The binder covers a helix, a neighbouring strand and a short acidic loop on the surface of a single-stranded DNA-binding protein from Eubacteriales. It is a nanobody, and both chains are numbered sequentially, without an antibody numbering scheme. All structures and outcomes here are computed predictions, so real binding may differ.

Target: MINRLNFEGYIEKIIFRNSQVVKFTVVNQVKGKTKKITATLFNRDDLVMLFNSVDNLLGRLVVVMGEIYEQNYKDKKTNEWINTYCVQVDKIVER

Starting nanobody: QVQLVESGGGLVQPGGSLRLSCAASGFISSLSIYGWFRQDPGKEREFVAALNPKFGITAYADSVKGRFTISRDNAKNTLYLQMNNPKPEDTAVYYCARLDPLGSILTSSNYEYWGQGTQVTVSS

Computed backbone of the complex, before any changes:
């Protein structure tokens, strides 16, 4: 089974960080339209260098690589389930 | 073309020290990682240490923490592994390797470029 996403874009901002996880946004523009993904990177022993590098990559053009996963939550105002998708990142390549 | 050449291996006594060198050539991006691996006959290559030379970020296997130090000479594009307090279980062929995508540092198959290896033997 294959679950792989490659997304080329600029690392825009860090939206959440603690000692175990960093979440950040990556943006690009295709045919005049802005596309954005949320990337999640866990502080695993094998990814420790990647985890510690995200701040140094802010504003840089990269390809983020990882798996798509579903992240659902209930909207407080509407009481409806909102389906969202994130990328669990395991590689970043600088362009 | 990325080329990696190790040197500095040899016989060392327990409690002594030895410094391995890896001469690197080719393009270096801010995301490049240089790693040291080691291998006993008949076993898979084992991660030892890694360095991102531009950001100065390092990582070490638990078995070598506090004893081995990875570093780089900026002027010579040379990577070092300083091996202090070596033990007999550190005996292995040591390889320098380079990973261009910033990703898992422990998986040897992620590293595209490898040196020829240099033998380190720690006498008992």
């Amino acid at each position: 089974m294959i679950n792989r996403l490659n997304f080329e874009g600029y690392i825009e901002k860090i939206i959440f960080r603690n000692s175990q996880v960093v979440k950040f946004t990556v943006v690009n523009q295709v045919k005049g339209k802005t596309k954005k993904i949320t990337a999640t990177l866990f502080n695993r022993d094998d990814l420790v260098m990647l985890f510690n590098s995200v701040d140094n990559l802010l504003g840089r053009l990269v390809v983020v690589m990882g798996e798509i996963y579903e992240q659902n939550y209930k909207d407080k105002k509407t009481n409806e389930w909102i389906n969202t998708y994130c990328v669990q990142v395991d590689k970043i390549v600088e362009r | 073309q990325v080329q990696l050449v190790e040197s500095g291996g040899g016989l060392v006594q327990p409690g002594g020290s030895l410094r391995l060198s890896c001469a690197a050539s080719g393009f270096i991006s801010s995301l490049s990682i240089y790693g040291w691996f080691r291998q006993d006959p008949g076993k898979e290559r084992e991660f030892v240490a890694a360095l991102n030379p531009k950001f100065g970020i390092t990582a070490y296997a638990d078995s070598v923490k506090g004893r081995f130090t990875i570093s780089r000479d900026n002027a010579k594009n040379t990577l070092y592994l300083q091996m202090n307090n070596p033990k007999p279980e550190d005996t292995a062929v040591y390889y320098c390797a380079r990973l261009d995508p910033l990703g898992s540092i422990l998986t040897s198959s992620n590293y595209e470029y490898w040196g020829q290896g240099t033998q380190v033997t720690v006498s008992s």

At the start, the nanobody's CDR1 and CDR2 loops cover target helix residues M49, N52, N56 and L57, with CDR1 also reaching V93 and E94 on the strand. CDR3 runs from that strand past target L50 to D45 and D46. This nanobody is the first working design, and each variant is compared with the working design of the moment.

## Positions 31 and 50

What follows from L to Y at position 31 and A to S at position 50?

The variant ranks worse. Binder L31 rests against target L57, V93 and E94, while A50 only grazes target M49. The variant has no reliable placement, so neither edit can be singled out.

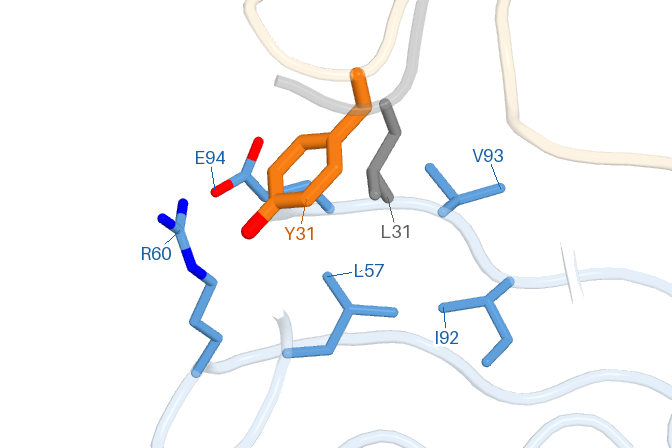
L to Y at position 31, overlaid on the earlier pose near target L57, V93 and E94, with the old side chain gray, the new orange and the target blue. Dashes in these pictures mark polar contacts in a single prediction; the text goes by what most predictions agree on, which may be fewer bonds.

## Positions 105 and 110

How do I to V at position 105 and N to S at position 110 fare?

The modelled interaction gets weaker, and the pose becomes uncertain. Binder I105 lies against target D46 and M49, whereas N110 has no lasting contact. Valine may cover M49 less well, though its effect is not isolated.

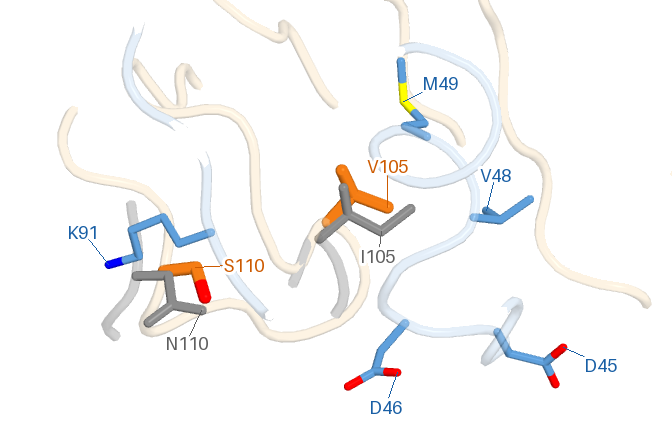
I to V at position 105 and N to S at position 110, with target D46, M49 and K91.

## Positions 28 and 57

What about I to T at position 28 and I to Y at position 57?

The ranking is essentially unchanged, and the working design stays. Position 28 has no steady contact either way, and tyrosine meets target M49 and N52 as isoleucine does. Binder N110 gains a hydrogen bond to target K91, without evident benefit.

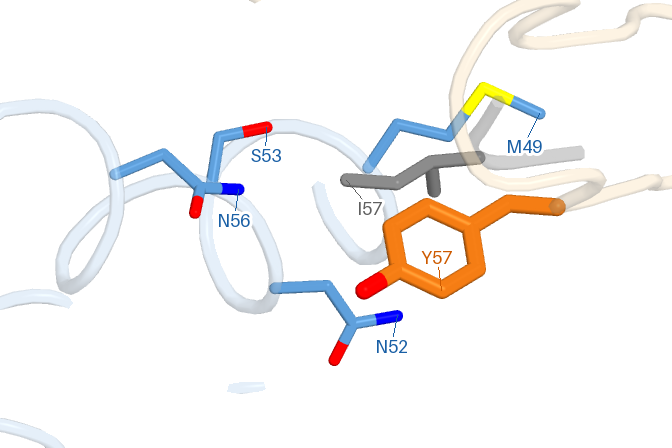
I to Y at position 57, beside target M49 and N52.

## Position 57

What does I to L at position 57 do?

It ranks far better and becomes the working design. Leucine touches the same target residues, M49 and N52, but branches farther from the backbone, which may fit the helix more comfortably. Binder L31 trades target E94 for N56, and the N110 bond to target K91 appears again. The contacts alone do not explain so large a gain.

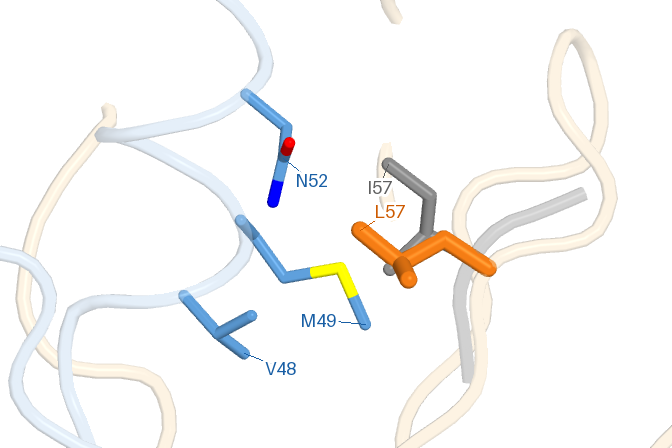
I to L at position 57, with the old binder overlaid on the new pose near target M49 and N52.

## Positions 59 and 103

How does the design take A to S at position 59 with G to L at position 103?

The modelled interaction gets much weaker, with no dependable pose. Binder A59 skims target V48 and M49, and G103 sits lightly among target residues including L47, L50, D90 and K91. Leucine may crowd that space, but serine could also contribute.

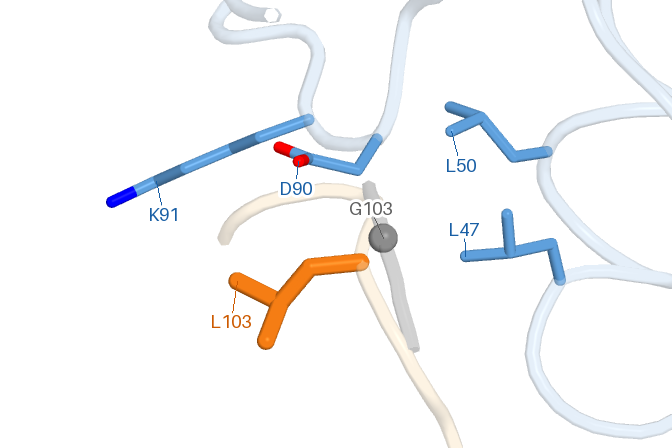
G to L at position 103, among target L47, L50, D90 and K91.

## Position 106

What comes of L to R at position 106?

This variant ranks far worse. Binder L106 leans on target D46, so arginine might seem a natural salt-bridge partner, yet no convincing complex emerges. Leucine's nonpolar shape may matter more here than opposite charge.

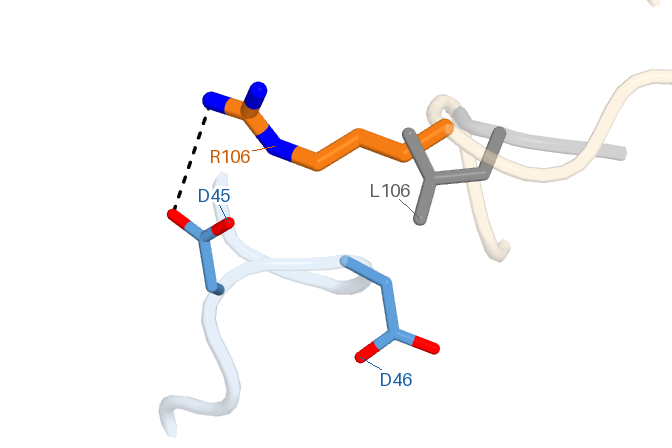
L to R at position 106, near target D45 and D46.

## Position 34

What is the effect of Y to H at position 34?

The modelled interaction weakens sharply, and the nanobody finds no clear placement. Binder Y34 has no steady target contact, so its role is probably indirect, perhaps supporting the binding loops.

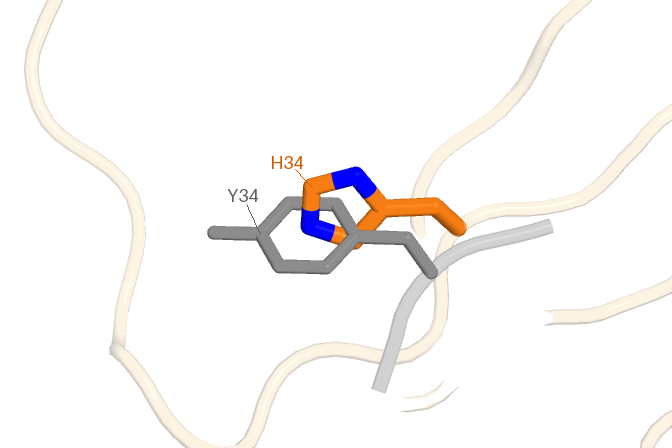
Y to H at position 34, with no target residue close enough to draw.

## Positions 54 and 57

Where do K to H at position 54 and L to N at position 57 lead?

They rank far worse, leaving the pose unresolved. Binder K54 only brushes target N56, while binder L57 covers target M49 and N52. Polar asparagine plausibly suits methionine poorly, although histidine's share is unknown.

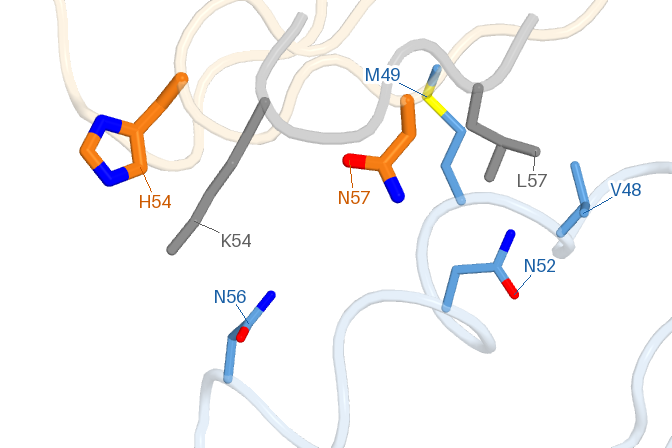
K to H at position 54 and L to N at position 57, near target M49, N52 and N56.

## Positions 102 and 103

What happens with L to Y at position 102 and G to T at position 103?

The variant ranks far worse, despite new contacts. Tyrosine keeps leucine's contact with target L50 and its backbone bond to I92, and adds a hydrogen bond to S53. Threonine bonds to the target's D90 backbone and rests against K91. However, binder P101 loses target V93, N110 loses target K91, and L31 shifts from target N56 to E94. Extra hydrogen bonds need not mean a better fit.

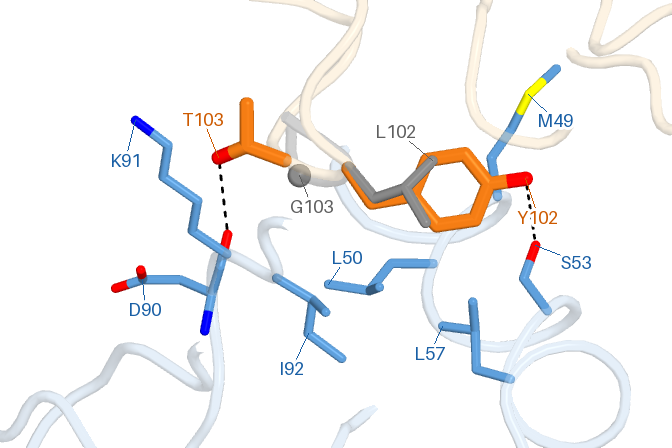
L to Y at position 102 and G to T at position 103, with target L50, S53, D90 and K91.

## Positions 102 and 110

And L to Y at position 102 with N to H at position 110?

The modelled interaction is much weaker. Binder L102 meets target L50 and I92, and N110 bonds to target K91, but the variant cannot be placed reliably. Suspicion falls on the tyrosine shared with the previous variant.

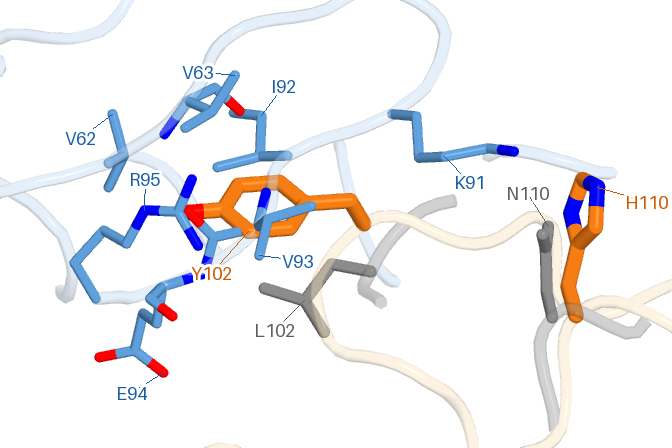
L to Y at position 102 and N to H at position 110, overlaid on the earlier pose near target K91 and I92.

## Positions 58 and 105

How do T to D at position 58 and I to Q at position 105 compare?

They rank far worse, with no settled pose. Binder T58 is at the fringe of target M49, and I105 sits against M49 while bonding to target D46 through the backbone. Both edits make the methionine's surroundings more polar, a possible cause.

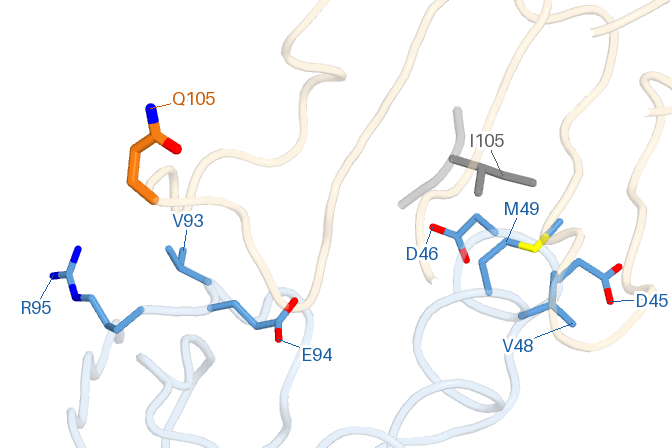
I to Q at position 105, overlaid on the earlier pose near target D46 and M49.

## Positions 33 and 106

What results from I to F at position 33 and L to Y at position 106?

The modelled interaction gets far weaker, and the docking is uncertain. Binder I33 touches target M49, and L106 touches target D46. Either ring could be too bulky for its site.

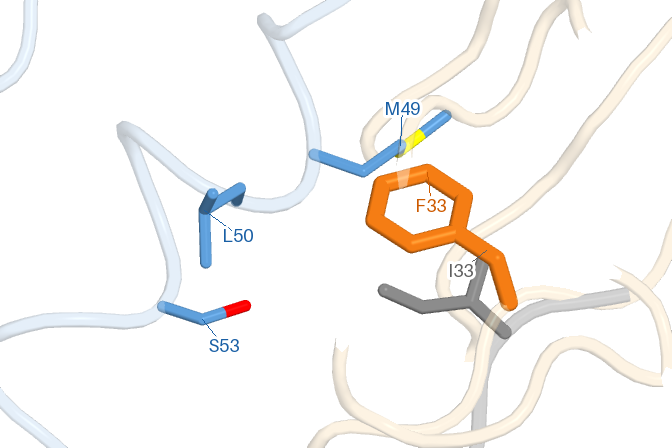
I to F at position 33, overlaid on the earlier pose near target M49, L50 and S53.

## Positions 31 and 110

What do L to Q at position 31 and N to I at position 110 bring?

The result ranks far worse. Glutamine leaves leucine's partner, target N56, and bonds to the backbone of E94, while isoleucine loses the bond to target K91. Binder K54 forms a salt bridge with target E94 but approaches the like-charged R60. Binder S104 and I105 lose contacts with target D46, which may outweigh the gains.

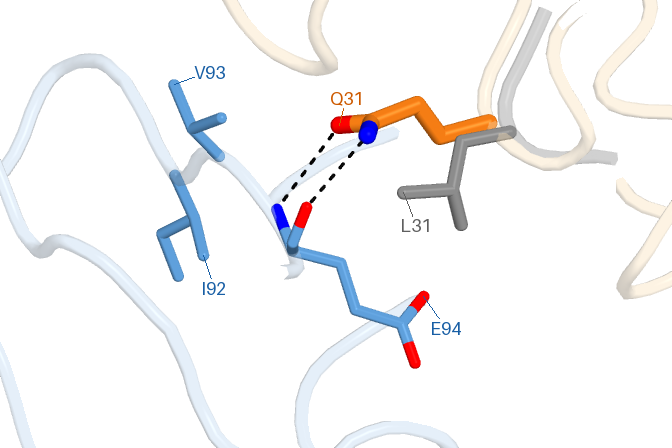
L to Q at position 31, with the old binder overlaid on the new pose near target V93 and E94.

## Positions 52 and 103

How does N to D at position 52 fare alongside G to S at position 103?

The modelled interaction becomes much weaker, without a trustworthy pose. Binder N52 lightly touches target M49 and S53, and G103 lies near target D90 and K91. A charge beside methionine could be costly, but these slight contacts settle little.

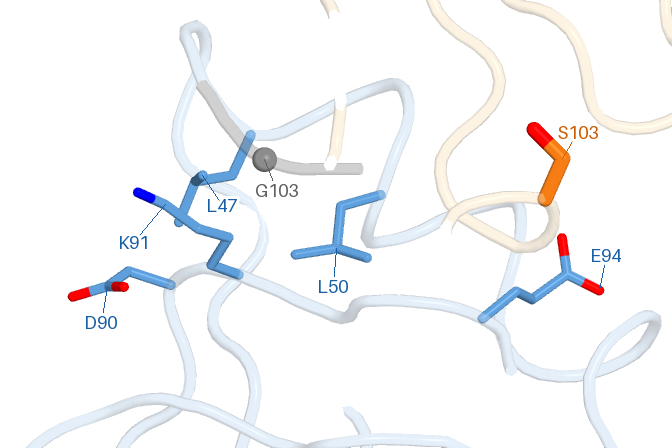
G to S at position 103, overlaid on the earlier pose near target L50, D90 and K91.

## Position 102

What does L to Y at position 102 do alone?

It ranks far worse and yields no clear pose. Binder L102 nestles against target L50 while its backbone pairs with I92, and a larger, polar-tipped ring may strain that arrangement. This edit could account for both earlier losses that include it.

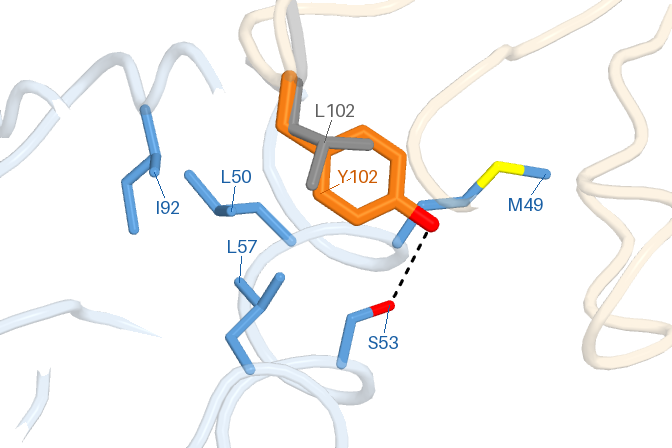
L to Y at position 102, among target L50, S53, L57 and I92.

## Positions 31 and 33

What follows from L to N at position 31 and I to V at position 33?

The modelled interaction gets stronger, and both edits enter the working design. Asparagine keeps leucine's contact with target N56 and adds a hydrogen bond to it, while the smaller valine still reaches target M49. The amide pairing is a plausible reason, though the edits are not separated.

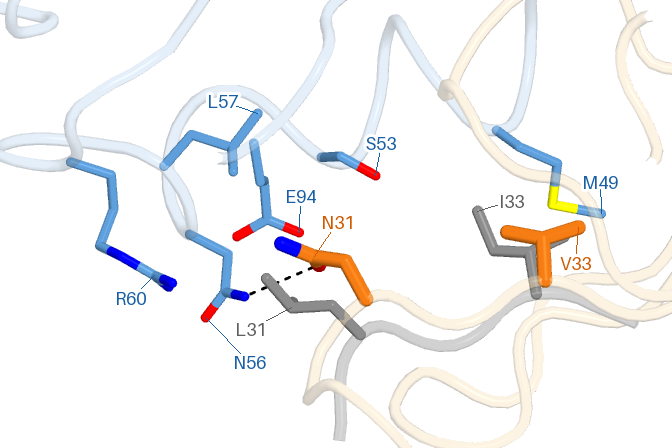
L to N at position 31 and I to V at position 33, near target M49 and N56.

## Positions 52 and 55

What about N to D at position 52 with F to Y at position 55?

This pair ranks worse. Aspartate makes fuller contact with target M49 than asparagine does, and tyrosine replaces phenylalanine's packing against target N56 with a hydrogen bond. Burying a charge or losing ring contact could each be responsible.

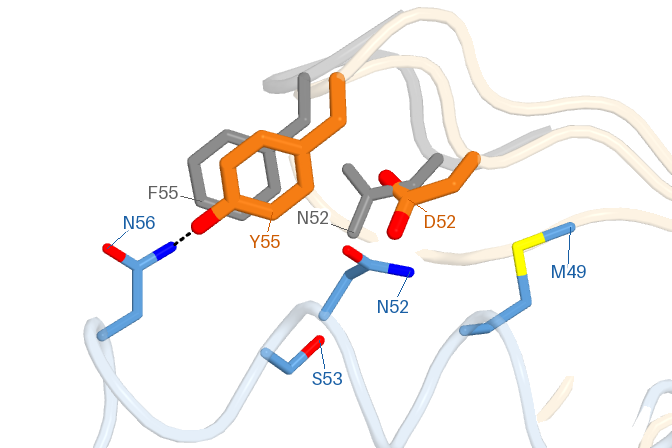
N to D at position 52 and F to Y at position 55, near target M49 and N56.

## Positions 101 and 103

What comes of P to A at position 101 and G to T at position 103?

The variant ranks far better, and both edits are kept. Alanine retains proline's contact with target K91 but gives up V93. Threonine, unlike glycine, bonds to the target's D90 backbone and lies against K91. Removing proline may let the loop settle, but neither edit is tested alone.

Elsewhere, binder N31 bonds to target E94, and K54 swaps a bond to target N56 for a salt bridge with E94, near R60. Binder N110 loses its bond to target K91, and I105 keeps only its backbone bond at target D46.

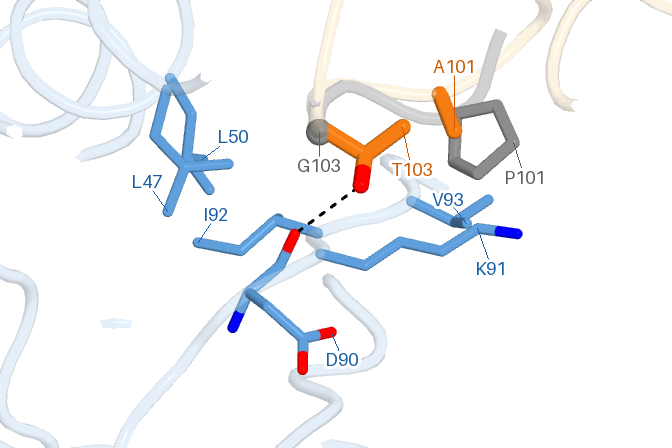
P to A at position 101 and G to T at position 103, near target D90, K91 and V93.

## What the target wants

That variant is the best overall and ranks far better than the start. It carries N31, V33, L57, A101 and T103 in a confidently predicted interface.

Final nanobody: QVQLVESGGGLVQPGGSLRLSCAASGFISSNSVYGWFRQDPGKEREFVAALNPKFGLTAYADSVKGRFTISRDNAKNTLYLQMNNPKPEDTAVYYCARLDALTSILTSSNYEYWGQGTQVTVSS

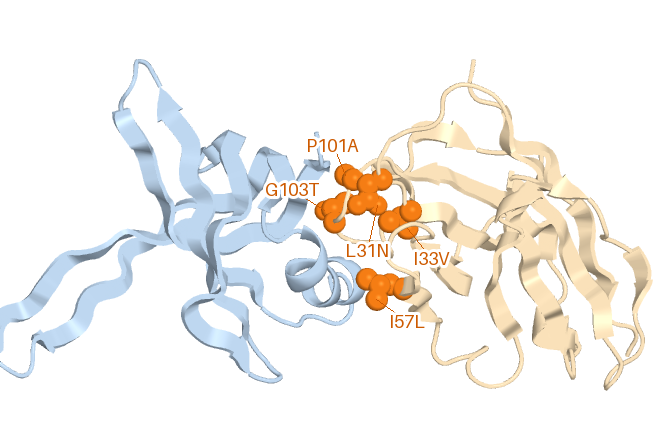
The final complex, with the target pale blue, the binder pale orange and the changed side chains as orange spheres.

The predictions favor aliphatic side chains around target M49 and L50: binder V33, L57, L102 and I105. Leucine at 57 is the one isolated improvement, and binder F55 covers the helix farther along.

The target's strand and acidic loop offer backbone hydrogen bonds, with binder L102 pairing with I92, T103 with D90 and I105 with D46. Threonine at 103 is favored together with alanine at 101, and asparagine at 31, near target E94, together with valine at 33.

The clearest edits to avoid are tyrosine at 102, arginine at 106 and histidine at 34. Paired edits also suggest caution with added charge or polarity around target M49. A new hydrogen bond or salt bridge is not enough by itself, since both appear in variants that rank far worse.